# Mutating a nanobody against a DUF3718 domain-containing protein

The surface this nanobody covers on its target, a DUF3718 domain-containing protein from Colwelliaceae, runs from a largely polar helical face, across a short loop, to a stretch bearing hydrophobic side chains. At the start, CDR1 lies on the polar face, CDR2 follows the loop, and CDR3 meets the hydrophobic stretch. Every structure here is computed, and every outcome is inferred from those models with nothing measured.

Target: MNNSKLTLTTGALVIASSLFLSSSIQAAGMSSYMENALIDVCKAAKSNNTIRFSYTVKSYRLKTQTVALKVVCNGENISEFAANHGANKTADRLNEALGDVSIEDVALNDSEKLYVNF

Starting nanobody: EVQLVESGGGLVQPGRSLTLSCAASGFILKYFSMGWYRQAPGKQRELVAAIYVRSTYYADSVKGRFTISRDNAKNSIYLQMNSLRPEDTALYYCARLAFGFKATSPTVWGQGTQVTVSS

Predicted complex (target, then binder):
């Protein structure tokens, strides 16, 4: 089982980096708080409820574009994860957030992705 | 049940044009990265064009000559191939890509359609 461990890459990453230092002795990875937040975000994306999804992302102080670009749920990018579970409304919301991003931005290397498994 | 079916291949003279089609079933195509690969005899399969959301990618060898497009209503992608050259001769495959354009992880392949460019 490949549990994802990730370093965050935004201004919120500075805060998340502090959380990494305080919450993980075994690995230089994602804090338990951030891991649980991203699992909740993946589950909200799967729910196909755009109000629940938007609320969940906002409640964790995340940006929808960062989520769409970087979050990998059970081995799938979150927008593809939503689509594979029939969650077309949340998949649409995630694709709208990707709007003008270039293909190079989408093809980020694995060290810039945020992986969760559940 | 997830399938990709290519069509539109054939024999054409150099300098002519051809349009390939790929119809997807079992998934809603617009939510995924989709691409066209080709494999010439004795060569490795190579990505020639890809589309995701509103972004496109083209291999240098086909830039300005090939255009990828998507029709969400038909759940299909297309490859318009203009100014064809003998070196474009290959088996062309439609593929669903893993997020982005990593060549090592296409998740679904079509059976391929042959394009032959010769005088």
């Amino acid at each position: 089982m490949n549990n994802s461990k990730l370093t965050l890459t935004t201004g919120a990453l500075v805060i998340a980096s502090s959380l990494f230092l305080s919450s993980s002795i075994q690995a230089a990875g994602m804090s338990s708080y951030m891991e649980n937040a991203l699992i909740d975000v993946c589950k909200a994306a799967k729910s196909n409820n755009t109000i629940r999804f938007s609320y969940t992302v906002k409640s964790y102080r995340l940006k929808t574009q960062t989520v769409a670009l970087k979050v990998v749920c059970n081995g799938e990018n979150i927008s593809e994860f939503a689509a594979n579970h029939g969650a077309n409304k949340t998949a649409d919301r995630l694709n709208e957030a990707l709007g003008d991003v270039s293909i190079e931005d989408v093809a980020l290397n694995d060290s810039e992705k945020l992986y969760v498994n559940f | 049940e997830v399938q990709l079916v290519e069509s539109g291949g054939g024999l054409v003279q150099p300098g002519r044009s051809l349009t390939l089609s790929c119809a997807a079933s079992g998934f809603i195509l617009k939510y995924f990265s989709m691409g066209w690969y080709r494999q010439a005899p004795g060569k490795q399969r190579e990505l020639v064009a890809a589309i995701y959301v509103r972004s496109t990618y083209y291999a240098d060898s086909v830039k300005g000559r090939f255009t990828i497009s998507r029709d969400n209503a038909k759940n299909s992608i297309y490859l318009q191939m203009n100014s064809l050259r003998p070196e474009d001769t290959a088996l062309y495959y439609c593929a669903r890509l893993a997020f982005g354009f990593k060549a090592t992880s296409p998740t679904v392949w079509g059976q391929g359609t042959q394009v032959t460019v010769s005088s």

Numbering is sequential along each chain and follows no antibody scheme. All mutations are in the nanobody, and each variant is built on and compared with the template, the best design so far.

1. A50 in CDR2 grazes target I103, and F101 in CDR3 rests against the same residue. What does A50F/F101I do? Result: The score is about level, and the template stays. F50 now packs against target I103, while I101 only brushes target A107, so one hydrophobic contact may be replacing another.

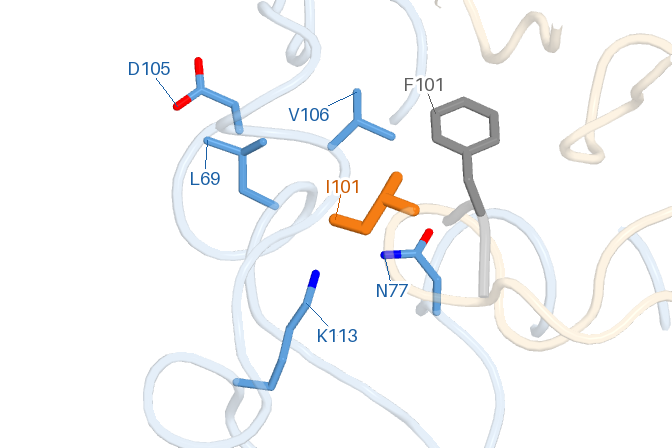
F101I near target N77, V106 and K113, with the old binder laid onto the new pose, the old side chain gray, the new one orange and target residues blue. These views use one predicted model apiece and draw its polar contacts as dashes; some don't hold up in repeat predictions, and the text doesn't count them.

2. Y31 in CDR1 covers target A83, N88, A91 and D92, hydrogen-bonding to D92 and the N88 backbone. F99 in CDR3 contacts target N77, V106 and K113. How does Y31S/F99Y fare? Result: A large predicted loss. The variant cannot be placed reliably, so no contacts show which mutation is responsible.

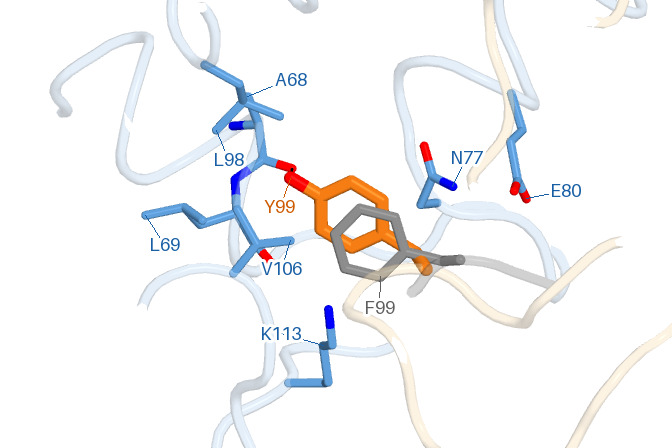
F99Y among target N77, E80, V106 and K113.

3. In CDR2, Y52 hydrogen-bonds to target S79 and lies against L98 and V106, while the binder's R54 bonds to the backbone of target G99. What follows from Y52D/R54Y? Result: The variant is far inferior by the score, and its position is uncertain. A carboxylate beside hydrophobic residues could be costly, although losing the arginine may also matter.

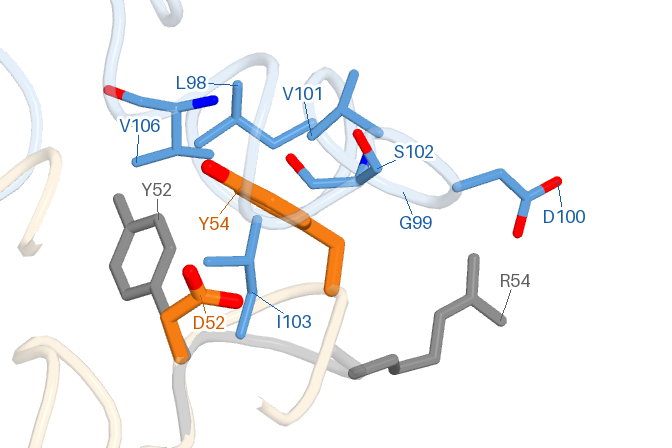
Y52D/R54Y laid onto the earlier pose, beside target L98, G99 and V106.

4. I28 in CDR1 just reaches target N88, and Y31 spans the polar face. How does I28L/Y31Q compare? Result: It roughly ties with the template, which is retained. L28 settles against target N88. Q31 contacts target A83 and N88, keeps the tyrosine's hydrogen bonds and bonds through its backbone to target N95, suggesting that a long polar side chain can stand in for the ring.

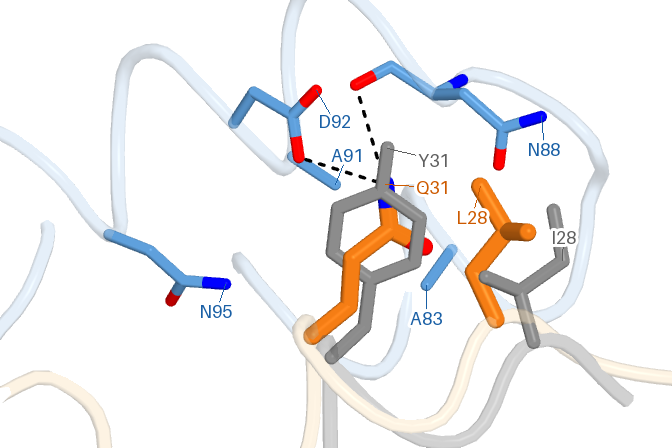
I28L/Y31Q with target A83, N88, D92 and N95.

5. Y52 engages target S79, L98 and V106, and F101 leans on target I103. What is the effect of Y52L/F101S? Result: A predicted loss, with no dependable model of the complex. Removing both aromatic rings plausibly leaves the hydrophobic stretch poorly covered.

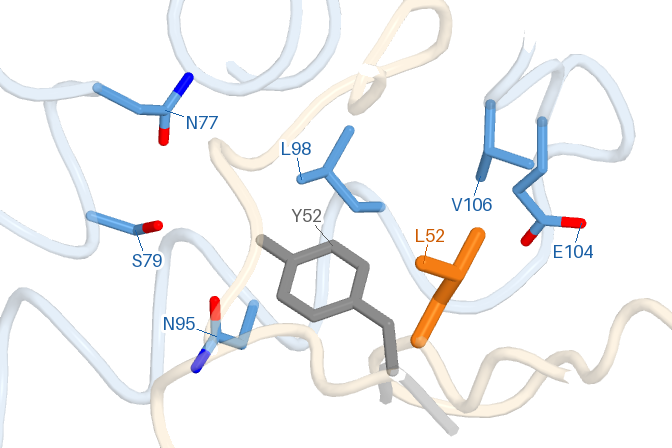
Y52L near target S79, N95, L98 and V106.

6. S55 in CDR2 bonds to the backbone of target V101 and touches S102 and I103. The binder's F99 meets target N77, V106 and K113. Where does S55A/F99Y land? Result: About even, so the template stands. A55 retains only target I103, and Y99 lies along target V72, G75, E76 and N77. This tolerance of F99Y casts suspicion on Y31S in variant 2.

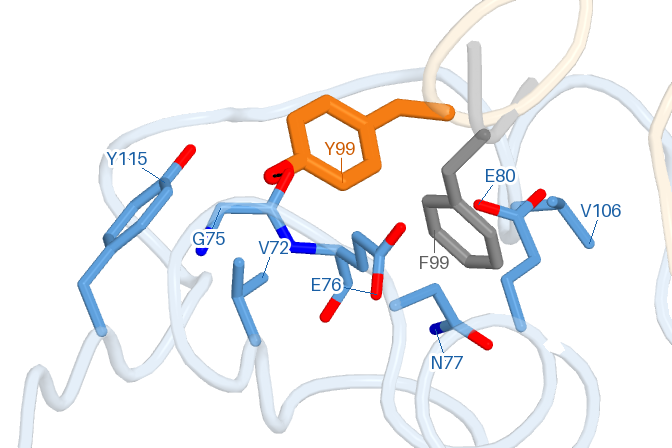
F99Y beside target V72, G75, E76 and N77.

7. T104 in CDR3 has no consistent contact with the target. Does T104N change the prediction? Result: Not appreciably, and the mutation is set aside. The asparagine finds no lasting partner either.

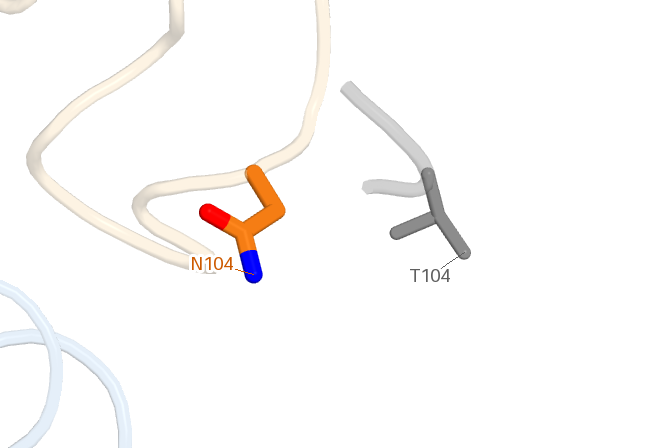
T104N, with the old binder laid onto the new pose and no target residue close enough to draw.

8. Its neighbour A103 also lacks a regular partner. What comes of A103V? Result: Neither a predicted gain nor a loss, leaving the template unchanged. V103 reaches target D110, but a nonpolar group probably gains little against an acidic one.

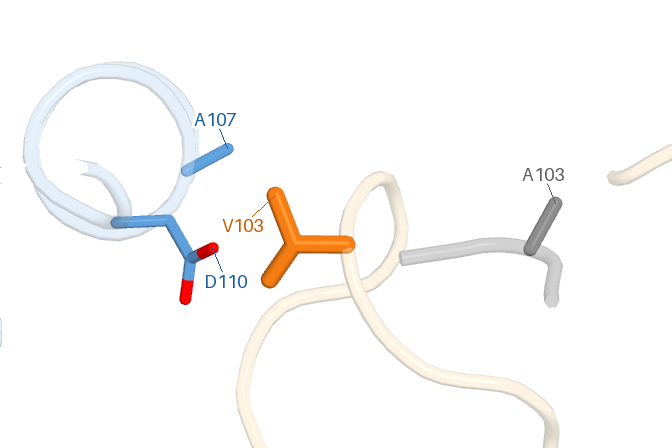
A103V near target A107 and D110, with the old binder overlaid on the new pose.

9. Neither S33 in CDR1 nor K102 in CDR3 engages the target consistently. How does S33I/K102R perform? Result: A predicted gain, and this variant becomes the template. I33 packs against target A107, while R102 skims target D110. Added hydrophobic contact is a plausible cause, though this pair does not separate the mutations.

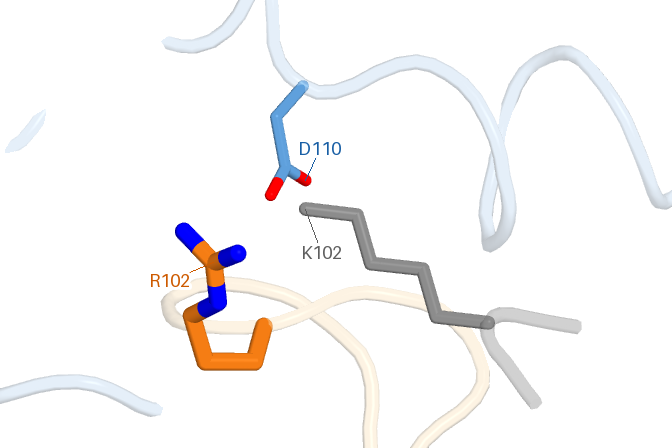
K102R and target D110, with the old binder superimposed on the new pose.

10. I33 now sits against target A107. What happens with I33Y? Result: Tyrosine is inferior by the score, so isoleucine stays. Y33 makes only glancing contact with target V106, suggesting that the large ring fits less well than a compact, branched side chain.

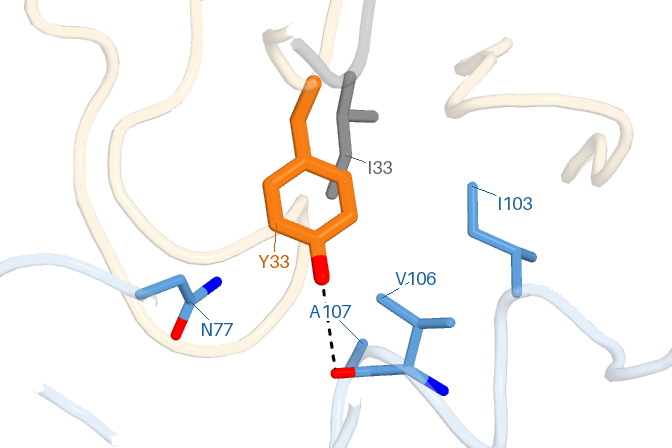
I33Y with target N77, I103, V106 and A107.

11. In this template's CDR3, T104 touches target L108, while T107 has no stable contact. What does T104G/T107S bring? Result: It is superior by the score and takes over as the template. Neither new residue holds onto the target. However, G100 gains a backbone-to-backbone hydrogen bond with target V106 and F99 reaches target L98, while Y52 loses its bond to target S79. The benefit seems indirect, perhaps through a resettling of CDR3.

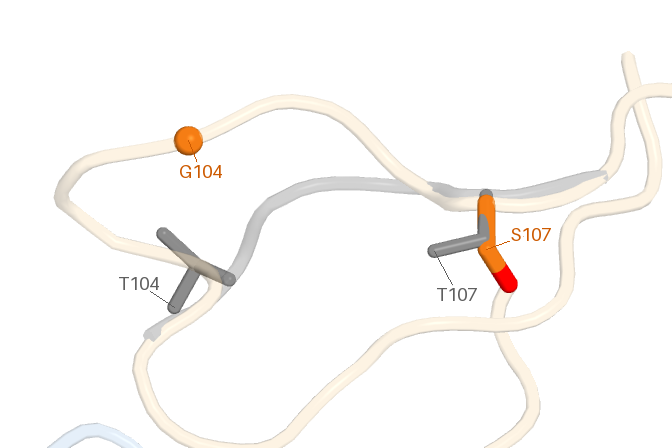
T104G/T107S, with the old binder laid onto the new pose and no target residue within drawing range.

12. Y31 still spans the polar face and bonds to target D92, and next to it F32 covers target E80, A83 and N84. How does Y31N/F32L compare? Result: The predicted loss is large. N31 bonds to target D92 and, through its backbone, N95, but gives up A83, N88 and A91. The binder's L32 no longer reaches target N84. Hydrogen bonds apparently cannot make up for the reduced coverage.

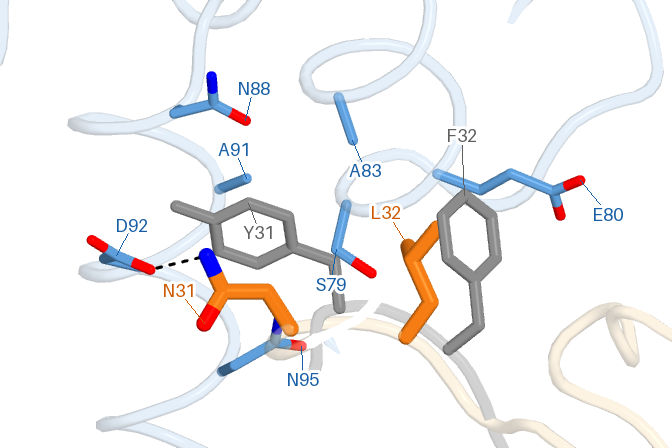
Y31N/F32L among target E80, A83, N88, D92 and N95.

13. F32 lies over target E80, A83 and N84, and the backbone of G100 pairs with target V106. What is predicted for F32I/G100I? Result: A large loss. The nanobody shifts, I32 keeps only target E80, and I100 has no steady partner. Y52, Y57 and F99 lose target N95, I103 and L98 respectively, though F99 picks up target E76. Bulk at position 100 may obstruct backbone pairing, but the missing ring could matter as much.

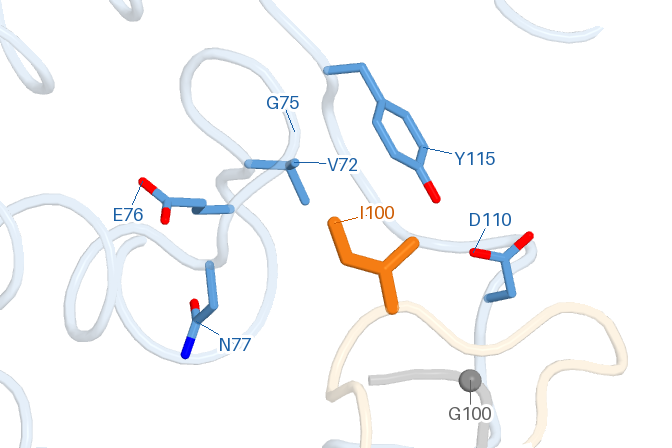
G100I near target V72, E76 and N77, with the old binder overlaid on the new pose.

14. Y52 now bonds to target N95 and contacts L98 and I103, while the binder's F99 meets target N77, L98 and V106. How does Y52Q/F99H do? Result: It is inferior by the score. Q52 keeps only target I103, H99 hydrogen-bonds to target N77, S79 and E80, and F101 loses target A107. The new polar contacts seem a poor exchange for hydrophobic packing.

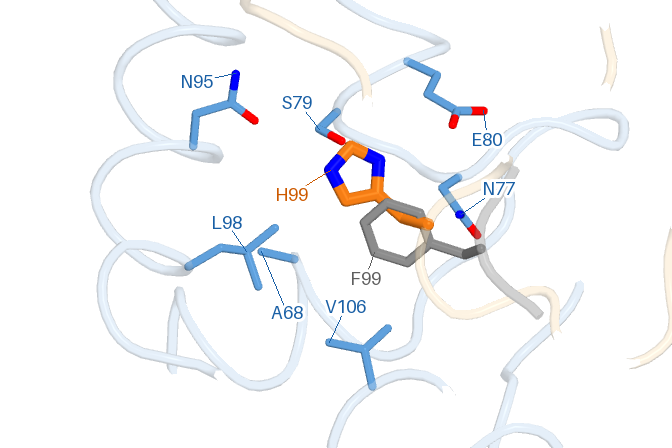
F99H with target N77, S79, E80, L98 and V106.

15. F101 rests on target I103 and A107. What does adding a hydroxyl through F101Y do? Result: It brings a predicted loss. Y101 lies against target D110 instead, F99 leaves target L98 and V106, and G100 loses its backbone bond, although Y52 regains target S79. The hydroxyl probably suits the nonpolar site poorly and draws CDR3 out of place.

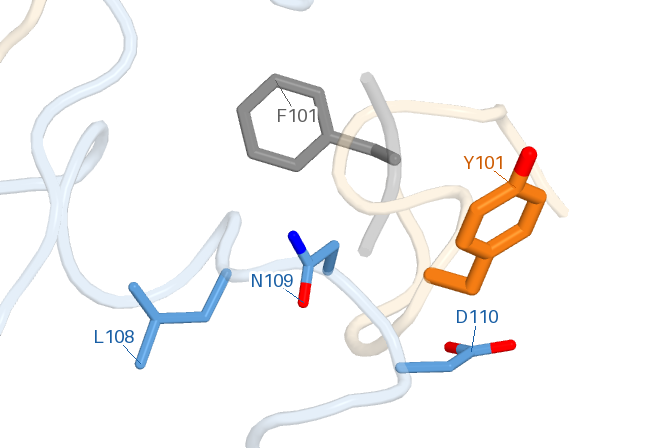
F101Y beside target L108, N109 and D110, with the old binder superimposed on the new pose.

16. I33 contacts target V106 in the current template. What follows from the reversion I33S? Result: Serine is inferior by the score. It only grazes target E80, and Y52, F99 and G100 lose their links to target N95, L98 and V106 respectively. This single mutation shows that isoleucine contributes in the model, perhaps by bracing the neighbouring loops.

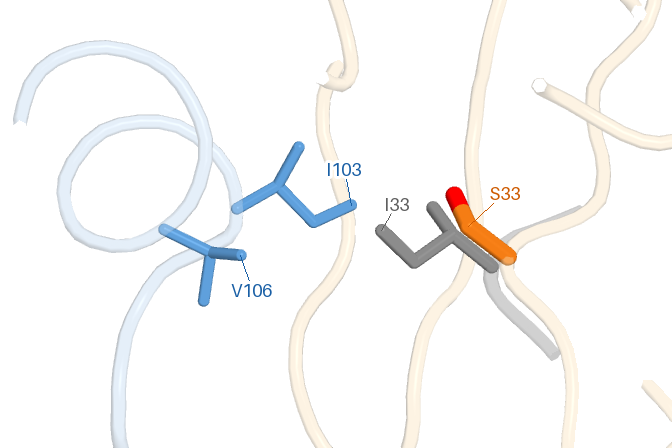
I33S near target I103 and V106.

17. In CDR1, I28 lightly touches target N88, and K30 brushes target D92 and N95. Where does I28T/K30N stand? Result: Far inferior by the score. T28 has no persistent contact, N30 just reaches target N95, and G100 loses its backbone bond. Such faint CDR1 contacts hardly explain the size of the loss, though removing a positive charge near target D92 may contribute.

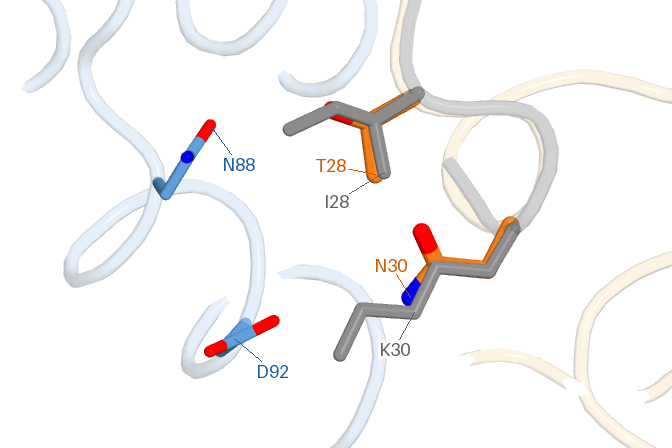
I28T/K30N with target N88 and D92.

18. F32 covers target E80, A83 and N84, and Y52 engages target N95, L98 and I103. What is the effect of F32N/Y52Q? Result: A large predicted loss. In a shifted pose, N32 skims target N77 and E80, and Q52 retains only target I103. G100 and F101 lose target V106 and A107, while Y31 and V53 gain target N95 and G99. The amides likely cannot supply the rings' broad packing surfaces.

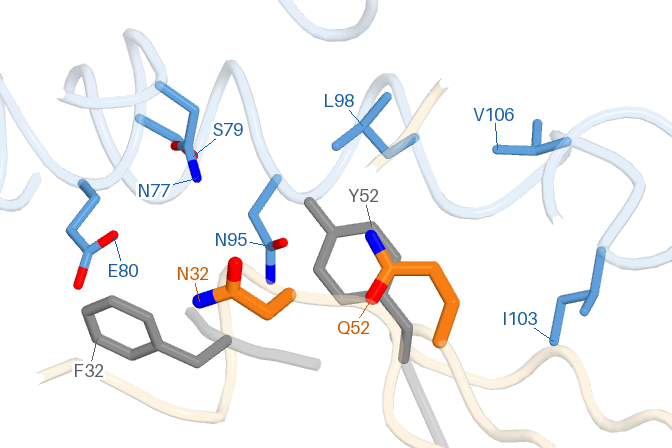
F32N/Y52Q among target N77, E80, N95, L98 and I103.

19. G104 in CDR3 makes no sustained contact with the target. How does G104N fare? Result: It is superior by the score and becomes the template. N104 has no steady partner itself, but R102 gains a backbone-to-backbone hydrogen bond with target A107. Asparagine made little difference in variant 7, where it replaced threonine, so any effect on loop shape probably depends on the surrounding sequence.

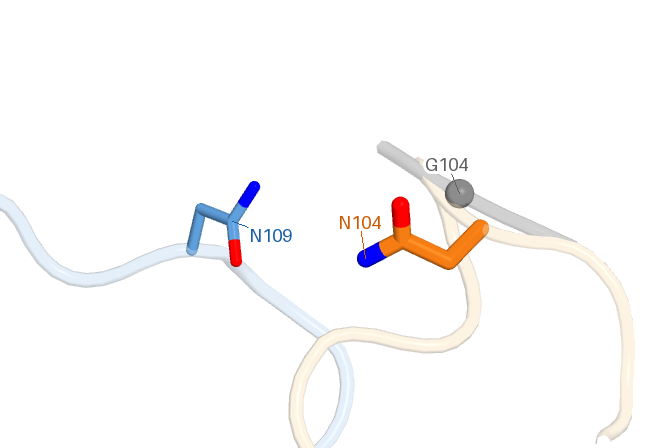
G104N beside target N109.

Variant 19 is the best design overall. It carries S33I/K102R/T104N/T107S relative to the start and is far superior to it by the score, with moderate confidence in the predicted interface.

Final nanobody: EVQLVESGGGLVQPGRSLTLSCAASGFILKYFIMGWYRQAPGKQRELVAAIYVRSTYYADSVKGRFTISRDNAKNSIYLQMNSLRPEDTALYYCARLAFGFRANSPSVWGQGTQVTVSS

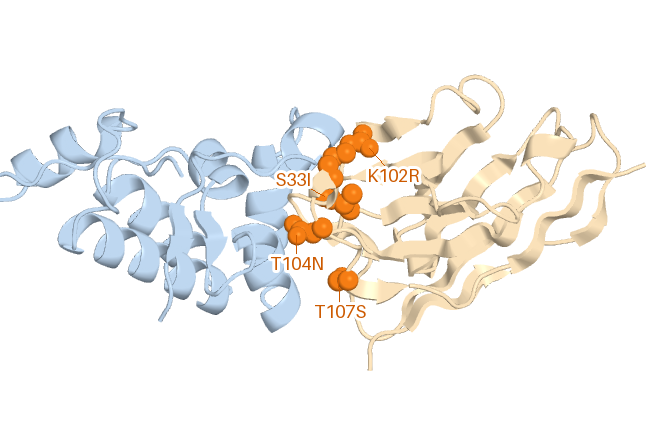
The whole final complex, with the target pale blue, the binder pale orange and side chains that differ from the start as orange spheres.

On the target's polar face, the predictions favor a binder with K30 forming a salt bridge to target D92, a long hydrogen-bonding side chain such as tyrosine or glutamine at position 31, and F32 spread over target E80, A83 and N84. In CDR2 they favor Y52 against target L98, while the hydrogen bond from S55 appears dispensable. These preferences rest on paired mutations, so individual contributions are uncertain.

Along the hydrophobic stretch, the predictions favor isoleucine at position 33 and phenylalanine at 99 against target V106, with F101 on target I103, V106 and A107. They also favor a CDR3 whose backbone, from G100 to R102, pairs with target V106 and A107, an arrangement that positions without direct contacts seem to influence. They weigh against serine or tyrosine at 33 and a hydroxyl on the ring at 101. With less certainty, they also weigh against short side chains at 30 and 31, bulk at 100, and trading the rings at 32, 52 and 99 for smaller side chains, even when new hydrogen bonds appear.